# Fitting a Helical Minibinder to a Ferredoxin

The surface covered by the binder was a patch of loops and short helices on an actinomycete ferredoxin, where prolines, valines and cysteines lay among acidic side chains. The binder, 68 residues long, rested two helices against it.

Target sequence: MTYVIAEPCIDVLDRACVEECPVDCIYEGGRALYIHPDECVDCGACEPVCPVEAIFYEDDLPERWSVFTDDNARFFAEPLPGAAAPLGSPGGAAKVGRLAVDTPLVAGHPRPTTLTGEGT

Starting binder: PSLRELLEMFRQMVQQHLPEMRQMTEAIKAQIPGDAKAMKAAIKQALAPYLQMFKEMRRQIREARRNQ

Modelled complex:
Amino acid sequence: MTYVIAEPCIDVLDRACVEECPVDCIYEGGRALYIHPDECVDCGACEPVCPVEAIFYEDDLPERWSVFTDDNARFFAEPLPGAAAPLGSPGGAAKVGRLAVDTPLVAGHPRPTTLTGEGT
Amino acid sequence: PSLRELLEMFRQMVQQHLPEMRQMTEAIKAQIPGDAKAMKAAIKQALAPYLQMFKEMRRQIREARRNQ
């Protein structure tokens, strides 16, 4: 079992959860953060600190966001845009730093027009 | 306690123990390179006292969410 970062994290990236993870399994992409399902130890420490309440235990994830279980996993299991191979399991986010790329699902997510000043 | 109060209590409990949990985790990562699932199992075993302590808080939070 794992925790999952869902849609509310997209374009927010508060990062408080990164500081709370005892195993450093929360990785930074471009528009979102991703929890490594094979590194996560189900402690729950990341959930209470997220200001947009984006983080859920897998079994508690709202159905409307059920796609994020596989999407968090896909960040590590499939080659990201511009990469020849999957990231795999580095054993800690600090070892790789910010990757500045996203899964296709997150990359295709509509951008909010009011938060960027565009479309005013 | 409300859901918000339970989450704050849990956050404080995590802060109290996080440095030791991280230290133990790094020690195990140095011992078991290369297999994410084996490493996860070893870390969970080493952190078991903390995870058991957190399990009660997680149970209360899950119950509070169901009752809203």
């Amino acid at each position: 079992m794992t925790y999952v970062i869902a849609e509310p994290c997209i374009d927010v990236l508060d990062r408080a959860c990164v500081e709370e993870c005892p195993v450093d399994c929360i990785y930074e992409g471009g528009r979102a953060l991703y929890i490594h399902p094979d590194e996560c130890v189900d402690c729950g420490a990341c959930e209470p600190v997220c200001p947009v309440e984006a983080i859920f235990y897998e079994d508690d994830l709202p159905e409307r966001w059920s796609v994020f279980t596989d999407d968090n996993a896909r960040f590590f299991a499939e080659p990201l845009p511009g990469a020849a191979a999957p990231l795999g399991s580095p054993g800690g986010a600090a070892k790789v730093g910010r990757l500045a790329v996203d899964t296709p699902l997150v990359a295709g997510h509509p951008r909010p027009t009011t938060l960027t000043g565009e479309g005013t | 306690p409300s859901l918000r109060e339970l989450l704050e209590m849990f956050r404080q409990m995590v802060q109290q123990h996080l440095p030791e949990m991280r230290q133990m985790t790094e020690a195990i990562k140095a011992q078991i390179p290369g297999d994410a699932k084996a490493m996860k199992a070893a870390i969970k075993q080493a952190l078991a006292p903390y995870l058991q302590m957190f399990k009660e808080m997680r149970r209360q939070i899950r119950e509070a969410r169901r009752n809203q």

All structures and binding changes here were computed, not measured. Each design was compared with its parent, the best design up to that point.

## Design 1: Leu7

The first design put proline in place of Leu7, which sat in the binder's first helix against the target's Pro48. In silico, affinity was on par with the parent's, so the parent stayed. Proline made no steady contact, suggesting that leucine had contributed little.

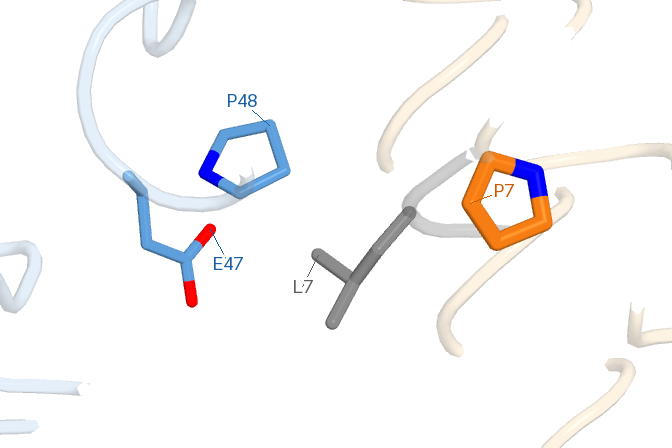
Proline in place of Leu7 near the target's Glu47 and Pro48, with the old side chain gray, the new one orange and target residues blue. Dashes in these pictures mark polar contacts in a single prediction; the text follows the consensus of the predictions, so the two can differ.

## Design 2: Lys37

Glutamate went in place of Lys37, a second-helix residue that grazed the target's Asp38. This left predicted binding essentially unchanged and was not kept. Glutamate found no steady partner; the position was probably too peripheral to matter.

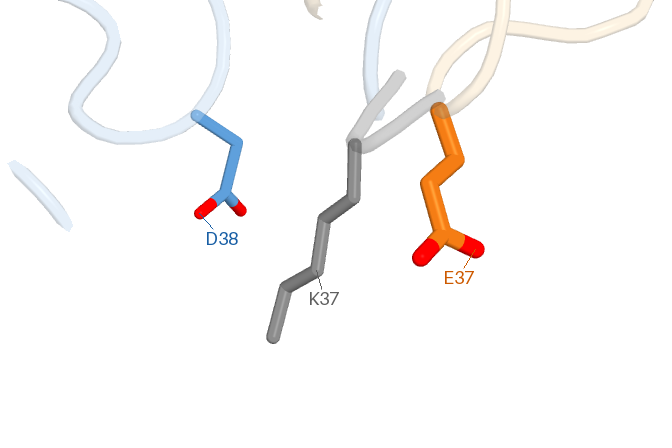
Glutamate in place of Lys37, with the target's Asp38.

## Design 3: Val14, Arg58 and Arg62

Next came isoleucine in place of Val14, phenylalanine in place of Arg58 and serine in place of Arg62. Valine had touched the target's Ala45, Arg58 had hydrogen-bonded to Tyr3 and the Asp42 backbone, and Arg62 had met Tyr57 and formed a salt bridge with Asp60.

Predicted binding went down sharply. Isoleucine still met Ala45 and phenylalanine lay against Tyr3 and Glu47, but serine touched nothing steadily. Losing both arginines' polar contacts was a plausible cause.

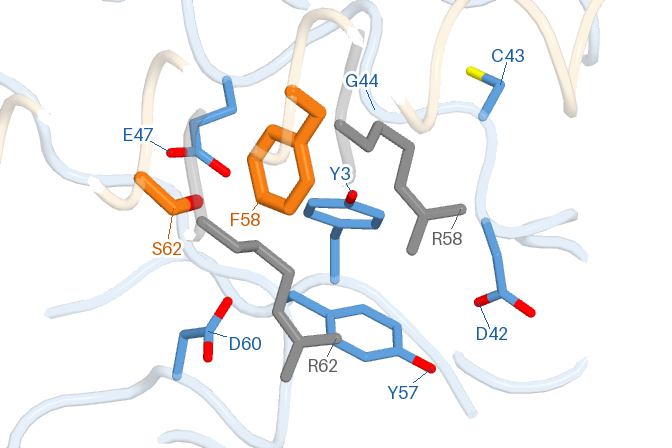
Phenylalanine in place of Arg58 and serine in place of Arg62, with the target's Tyr3, Asp42, Glu47 and Asp60.

## Design 4: Met21 and Lys44

This design had leucine in place of Met21, which rested on the target's Pro22, and alanine in place of Lys44, which lay along Val41 and paired with Asp42. The combination seemed unfavorable to modelled binding. Leucine preserved the proline contact, whereas alanine only brushed Val41, making the lost salt bridge the likelier culprit.

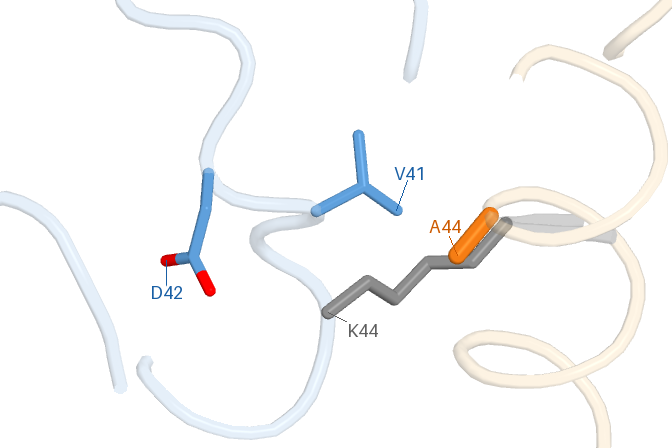
Alanine in place of Lys44, with the target's Val41 and Asp42.

## Design 5: Leu18

Arginine went in place of Leu18, which nestled against the target's Glu20 and Pro22. The computed outcome was strongly negative for binding. Arginine bonded to Glu20 and the Glu19 backbone but left Pro22, and the binder's Arg22 and Thr25 each lost a backbone hydrogen bond. A salt bridge apparently could not replace nonpolar packing here.

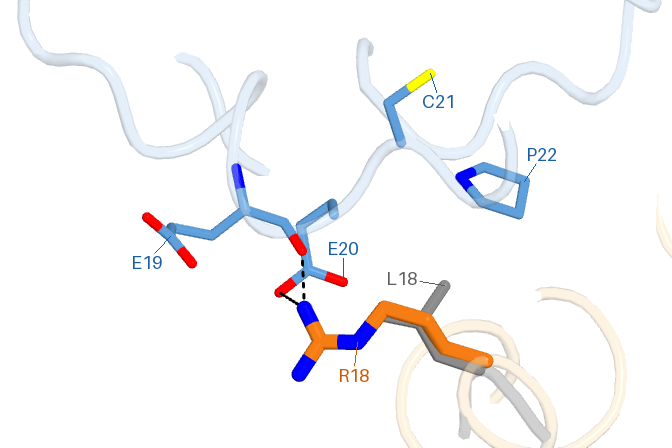
Arginine in place of Leu18, with the target's Glu19 through Pro22.

## Design 6: Arg22, Ala36 and Ile43

Proline went in place of Arg22, and valine in place of both Ala36 and Ile43. Arginine had touched the target's Pro22 and bonded to the backbone of Val18, Glu19 and Cys21. Alanine had skimmed Asp38 and Ser89; isoleucine, Val23 and Val41.

The predicted call was far worse. The valines settled against Asp38, Ser89 and Val41, but proline lost all of arginine's hydrogen bonds and may also have strained the helix.

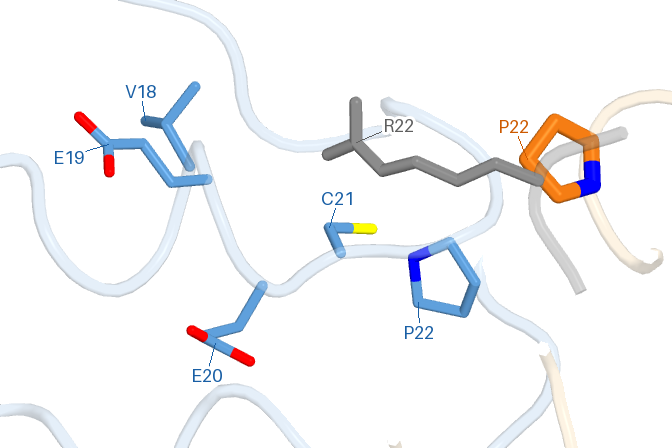
Proline in place of the binder's Arg22, with the target's Val18 through Pro22.

## Design 7: Leu7 and Lys55

Arginine went in place of Leu7, the neighbor of the target's Pro48, and glutamate in place of Lys55, which had no steady contact. In silico, affinity improved, and this became the parent.

Arginine still touched Pro48, adding a salt bridge to Glu53 and hydrogen bonds to the backbone of Glu47, Pro48 and Cys50. Glu55 stayed clear of the target. A long cation probably suited this acidic edge, though neither mutation was tried alone.

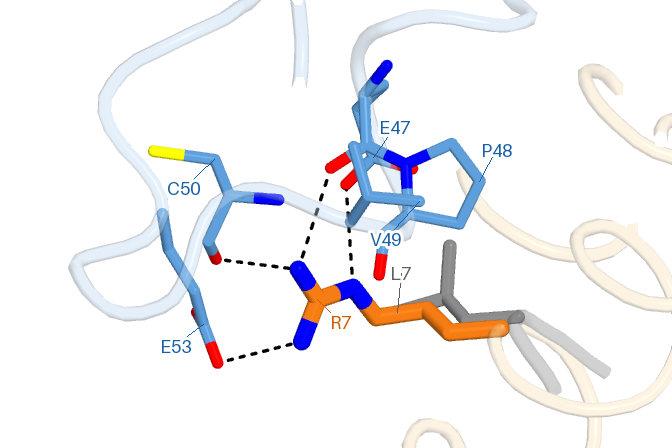
Arginine in place of Leu7, with the target's Glu47, Pro48, Cys50 and Glu53.

## Design 8: Phe10

Histidine went in place of Phe10, whose ring lay on the target's Gly44 and Pro48. This weakened predicted binding. Histidine touched Ala45 and Pro48 but left Gly44, and the binder's Phe54 lost the target's Cys43. A smaller, polar ring perhaps covered this patch less well.

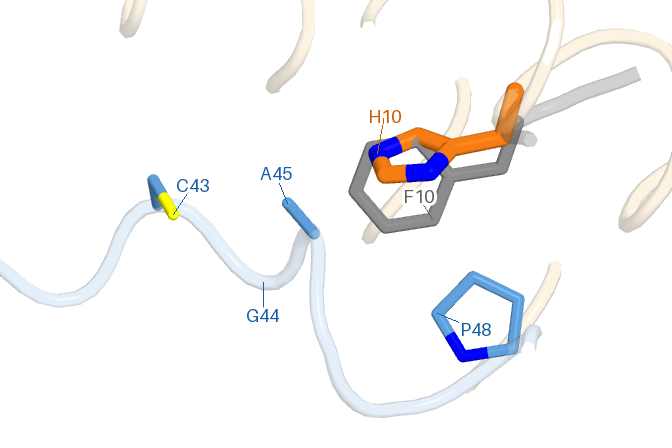
Histidine in place of Phe10, with the target's Gly44, Ala45 and Pro48.

## Design 9: Phe10

Tyrosine in place of Phe10 added a hydroxyl to the same ring. Modelled binding dropped steeply. Tyrosine kept both contacts and bonded to the target's Cys43 backbone, while the binder's Arg7 lost its bond to Cys50 and Arg58 its packing against Tyr3. Accommodating the hydroxyl may have shifted the binder, though the contacts hardly explained so large a drop.

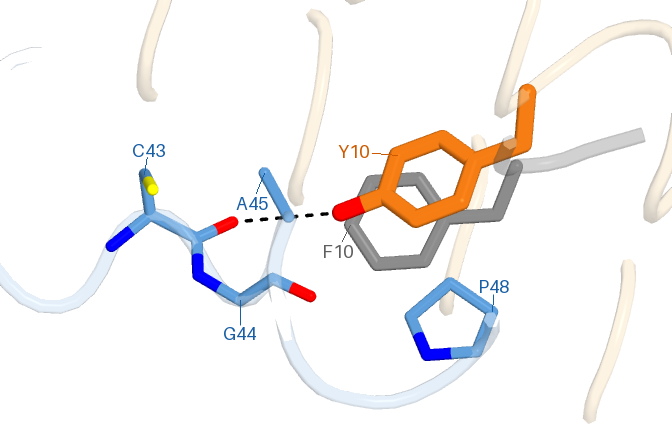
Tyrosine in place of Phe10, with the target's Cys43, Gly44 and Pro48.

## Design 10: Phe10, Phe54 and Arg65

This design combined proline in place of Phe10 with lysine in place of both Phe54 and Arg65. The phenylalanines had covered the target's Gly44, Pro48 and Cys43; arginine had met Glu47 and Phe56.

Together they appeared unfavorable to predicted binding. The binder docked differently, with Lys54 reaching Tyr3, Asp42 and Cys43, and the other two making no steady contact. The shift obscured individual effects.

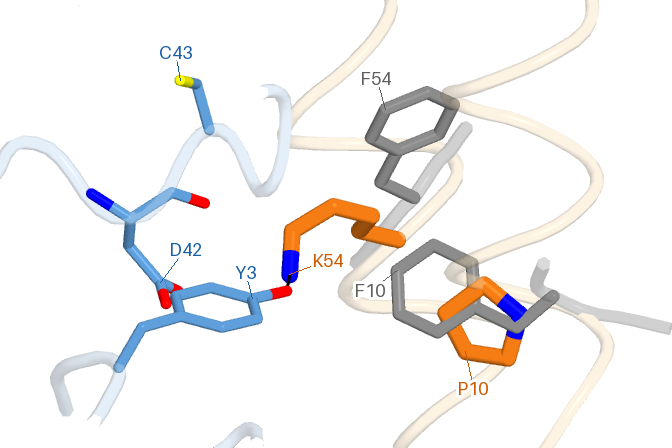
Lysine in place of Phe54 and proline in place of Phe10, with the old binder laid onto the new pose by the target's Tyr3, Asp42 and Cys43.

## Design 11: Leu18, Leu47 and Phe54

Isoleucine went in place of Leu18, arginine in place of Leu47 and methionine in place of Phe54. Leu18 had touched the target's Glu20 and Pro22, Phe54 its Cys43, and Leu47 nothing steadily.

The computed result was heavily negative. In an altered pose, isoleucine met Pro22 and Val23, arginine paired with Asp42, and methionine scarcely reached Cys43. Reshaping three nonpolar residues may have disturbed the helices' fit.

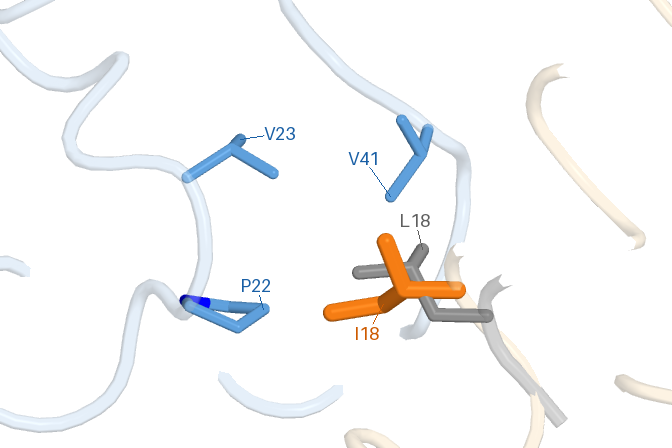
Isoleucine in place of Leu18, with the old binder laid onto the new pose by the target's Pro22, Val23 and Val41.

## Design 12: Phe10 and Arg22

Leucine went in place of Phe10, over the target's Gly44 and Pro48, and histidine in place of Arg22, which touched Pro22 and bonded to the Glu19 and Cys21 backbone. The prediction came out worse. Leucine just grazed Gly44 and histidine Pro22, so both may have been too short.

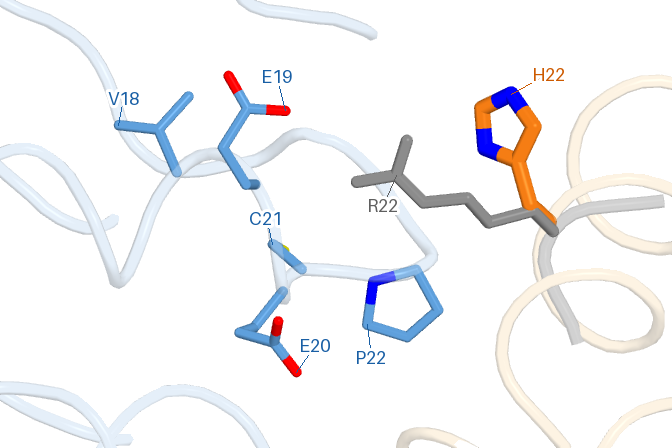
Histidine in place of Arg22, with the target's Val18 through Pro22.

## Design 13: Arg22

Lysine went in place of Arg22, facing that same stretch of target backbone. In silico, affinity rose, giving a new parent. Lysine held Glu19 and Pro22 but released Cys21, while the binder's Arg65 gained a bond to the target's Ile55 backbone. A long, flexible cation seemed to suit the site, though lysine's advantage was not obvious from the contacts.

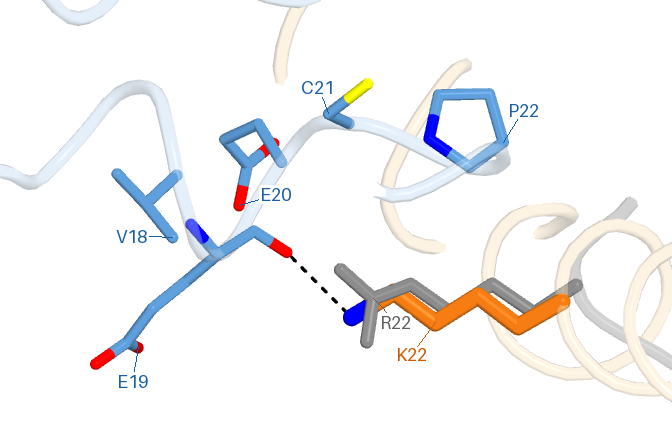
Lysine in place of Arg22, with the target's Val18 through Pro22.

## Design 14: Lys29 and Phe54

Glutamate went in place of Lys29, which bonded to the backbone of the target's Val23 and Gly91, and tyrosine in place of Phe54, by now only brushing Cys43. The pair greatly weakened predicted binding.

Glutamate merely skimmed Gly91 and Lys95, tyrosine stayed marginal, and the binder's Arg58 lost its Tyr3 hydrogen bond. A carboxylate cannot donate to backbone carbonyls, which probably contributed.

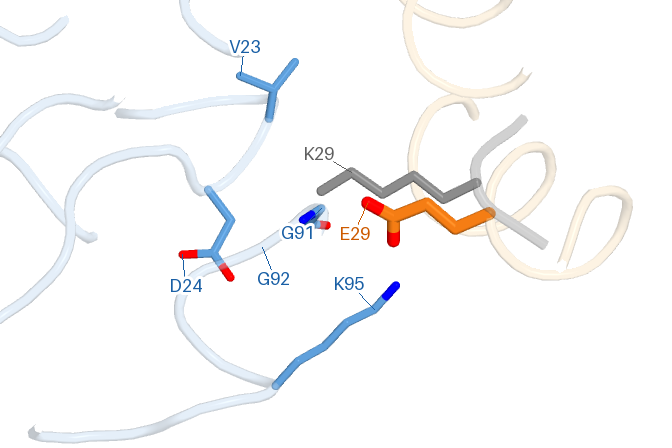
Glutamate in place of Lys29, with the target's Val23, Gly91 and Lys95.

## Design 15: Thr25, Lys29 and Ile61

Next were valine in place of Thr25, tyrosine in place of Lys29 and arginine in place of Ile61. Threonine had bonded to the target's Pro22 backbone and touched Val23, lysine had bridged Val23 and Gly91, and isoleucine had grazed Glu47.

Modelled binding fell a long way. Valine packed without hydrogen bonding, tyrosine held only Val23, and Arg61 paired with Glu47 as the binder's Arg65 let go. Two backbone bonds had seemingly been lost for no net gain in salt bridges.

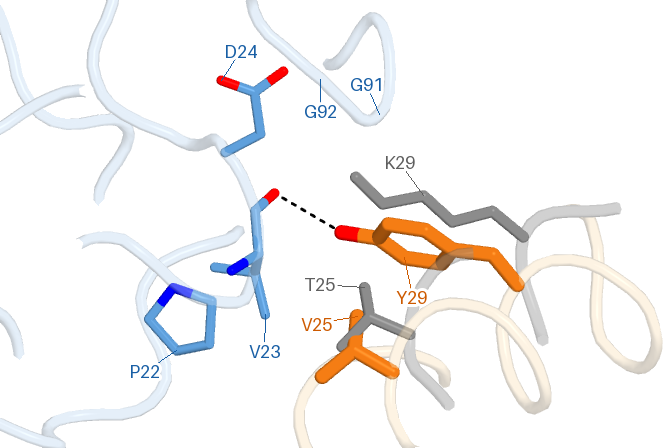
Tyrosine in place of Lys29 and valine in place of Thr25, with the target's Pro22, Val23 and Gly91.

## Design 16: Glu8, Pro33 and Met39

Arginine went in place of both Glu8 and Met39, and lysine in place of Pro33 in the connecting loop. None had touched the target steadily. The trio appeared favorable to predicted binding and was carried forward.

Only Arg39 made contact, pairing with the target's Glu39 and hydrogen-bonding to Ser89. It was the likeliest contributor, although all three added positive charge near an acidic protein.

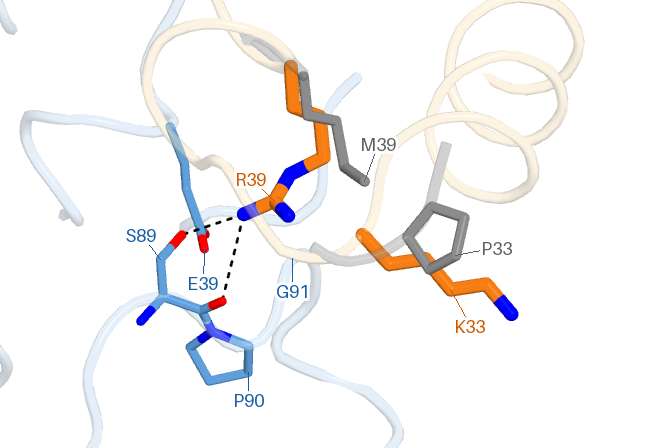
Arginine in place of Met39 and lysine in place of Pro33, with the target's Glu39 and Ser89.

## Design 17: Leu51

Methionine went in place of Leu51, which rested on the target's Cys43. The computed outcome was sharply negative. Methionine still touched Cys43, but the binder's Arg39 lost its salt bridge and Arg58 left Tyr3. Leucine's branched shape may have helped seat the second helix.

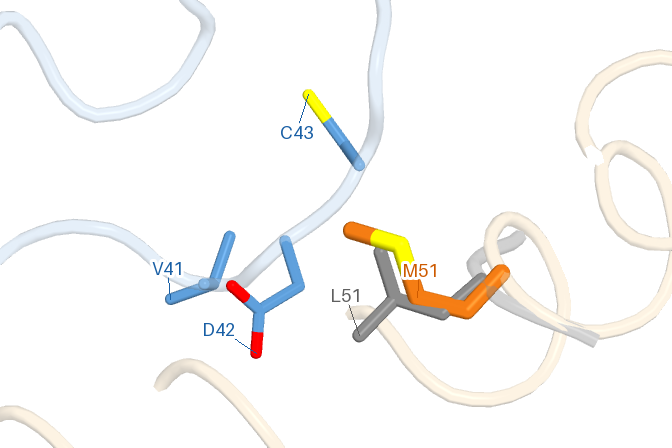
Methionine in place of Leu51, with the target's Val41, Asp42 and Cys43.

## What this ferredoxin wants

Design 16 was the best overall, with a confidently modelled interface and far better predicted binding than the start. It carried Arg7, Arg8, Lys22, Lys33, Arg39 and Glu55.

Final binder: PSLRELRRMFRQMVQQHLPEMKQMTEAIKAQIKGDAKARKAAIKQALAPYLQMFEEMRRQIREARRNQ

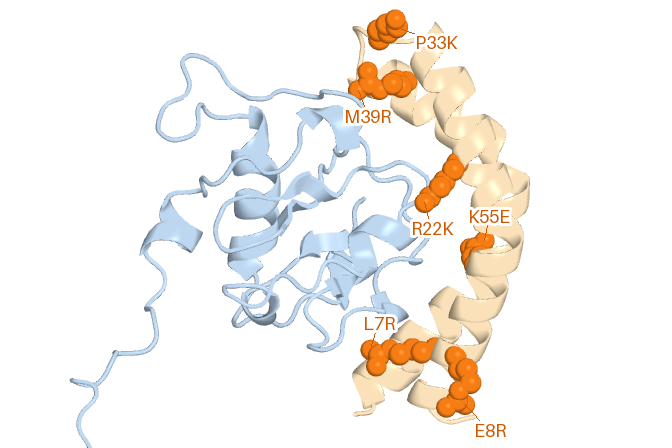
The final complex, with the target pale blue, the binder pale orange and side chains that differ from the start as orange spheres.

The predictions favored a precisely shaped nonpolar center: the binder's Phe10 over the target's Gly44 and Pro48, Leu18 on Pro22, and Leu51 on Cys43. Around it, they favored long cations: the binder's Arg7, Arg39, Lys44, Arg58, Arg62 and Arg65 faced the target's acidic rim, while Lys22 and Lys29, along with Thr25, donated hydrogen bonds to its backbone. Most of this rim evidence came from combined mutations.

They disfavored polar groups in the center, even when these made new bonds, and substitutions there as mild as methionine for leucine. Designs that stripped away the rim's hydrogen-bond donors also fared poorly, so the predictions favored keeping those and adding positive charge at the edges.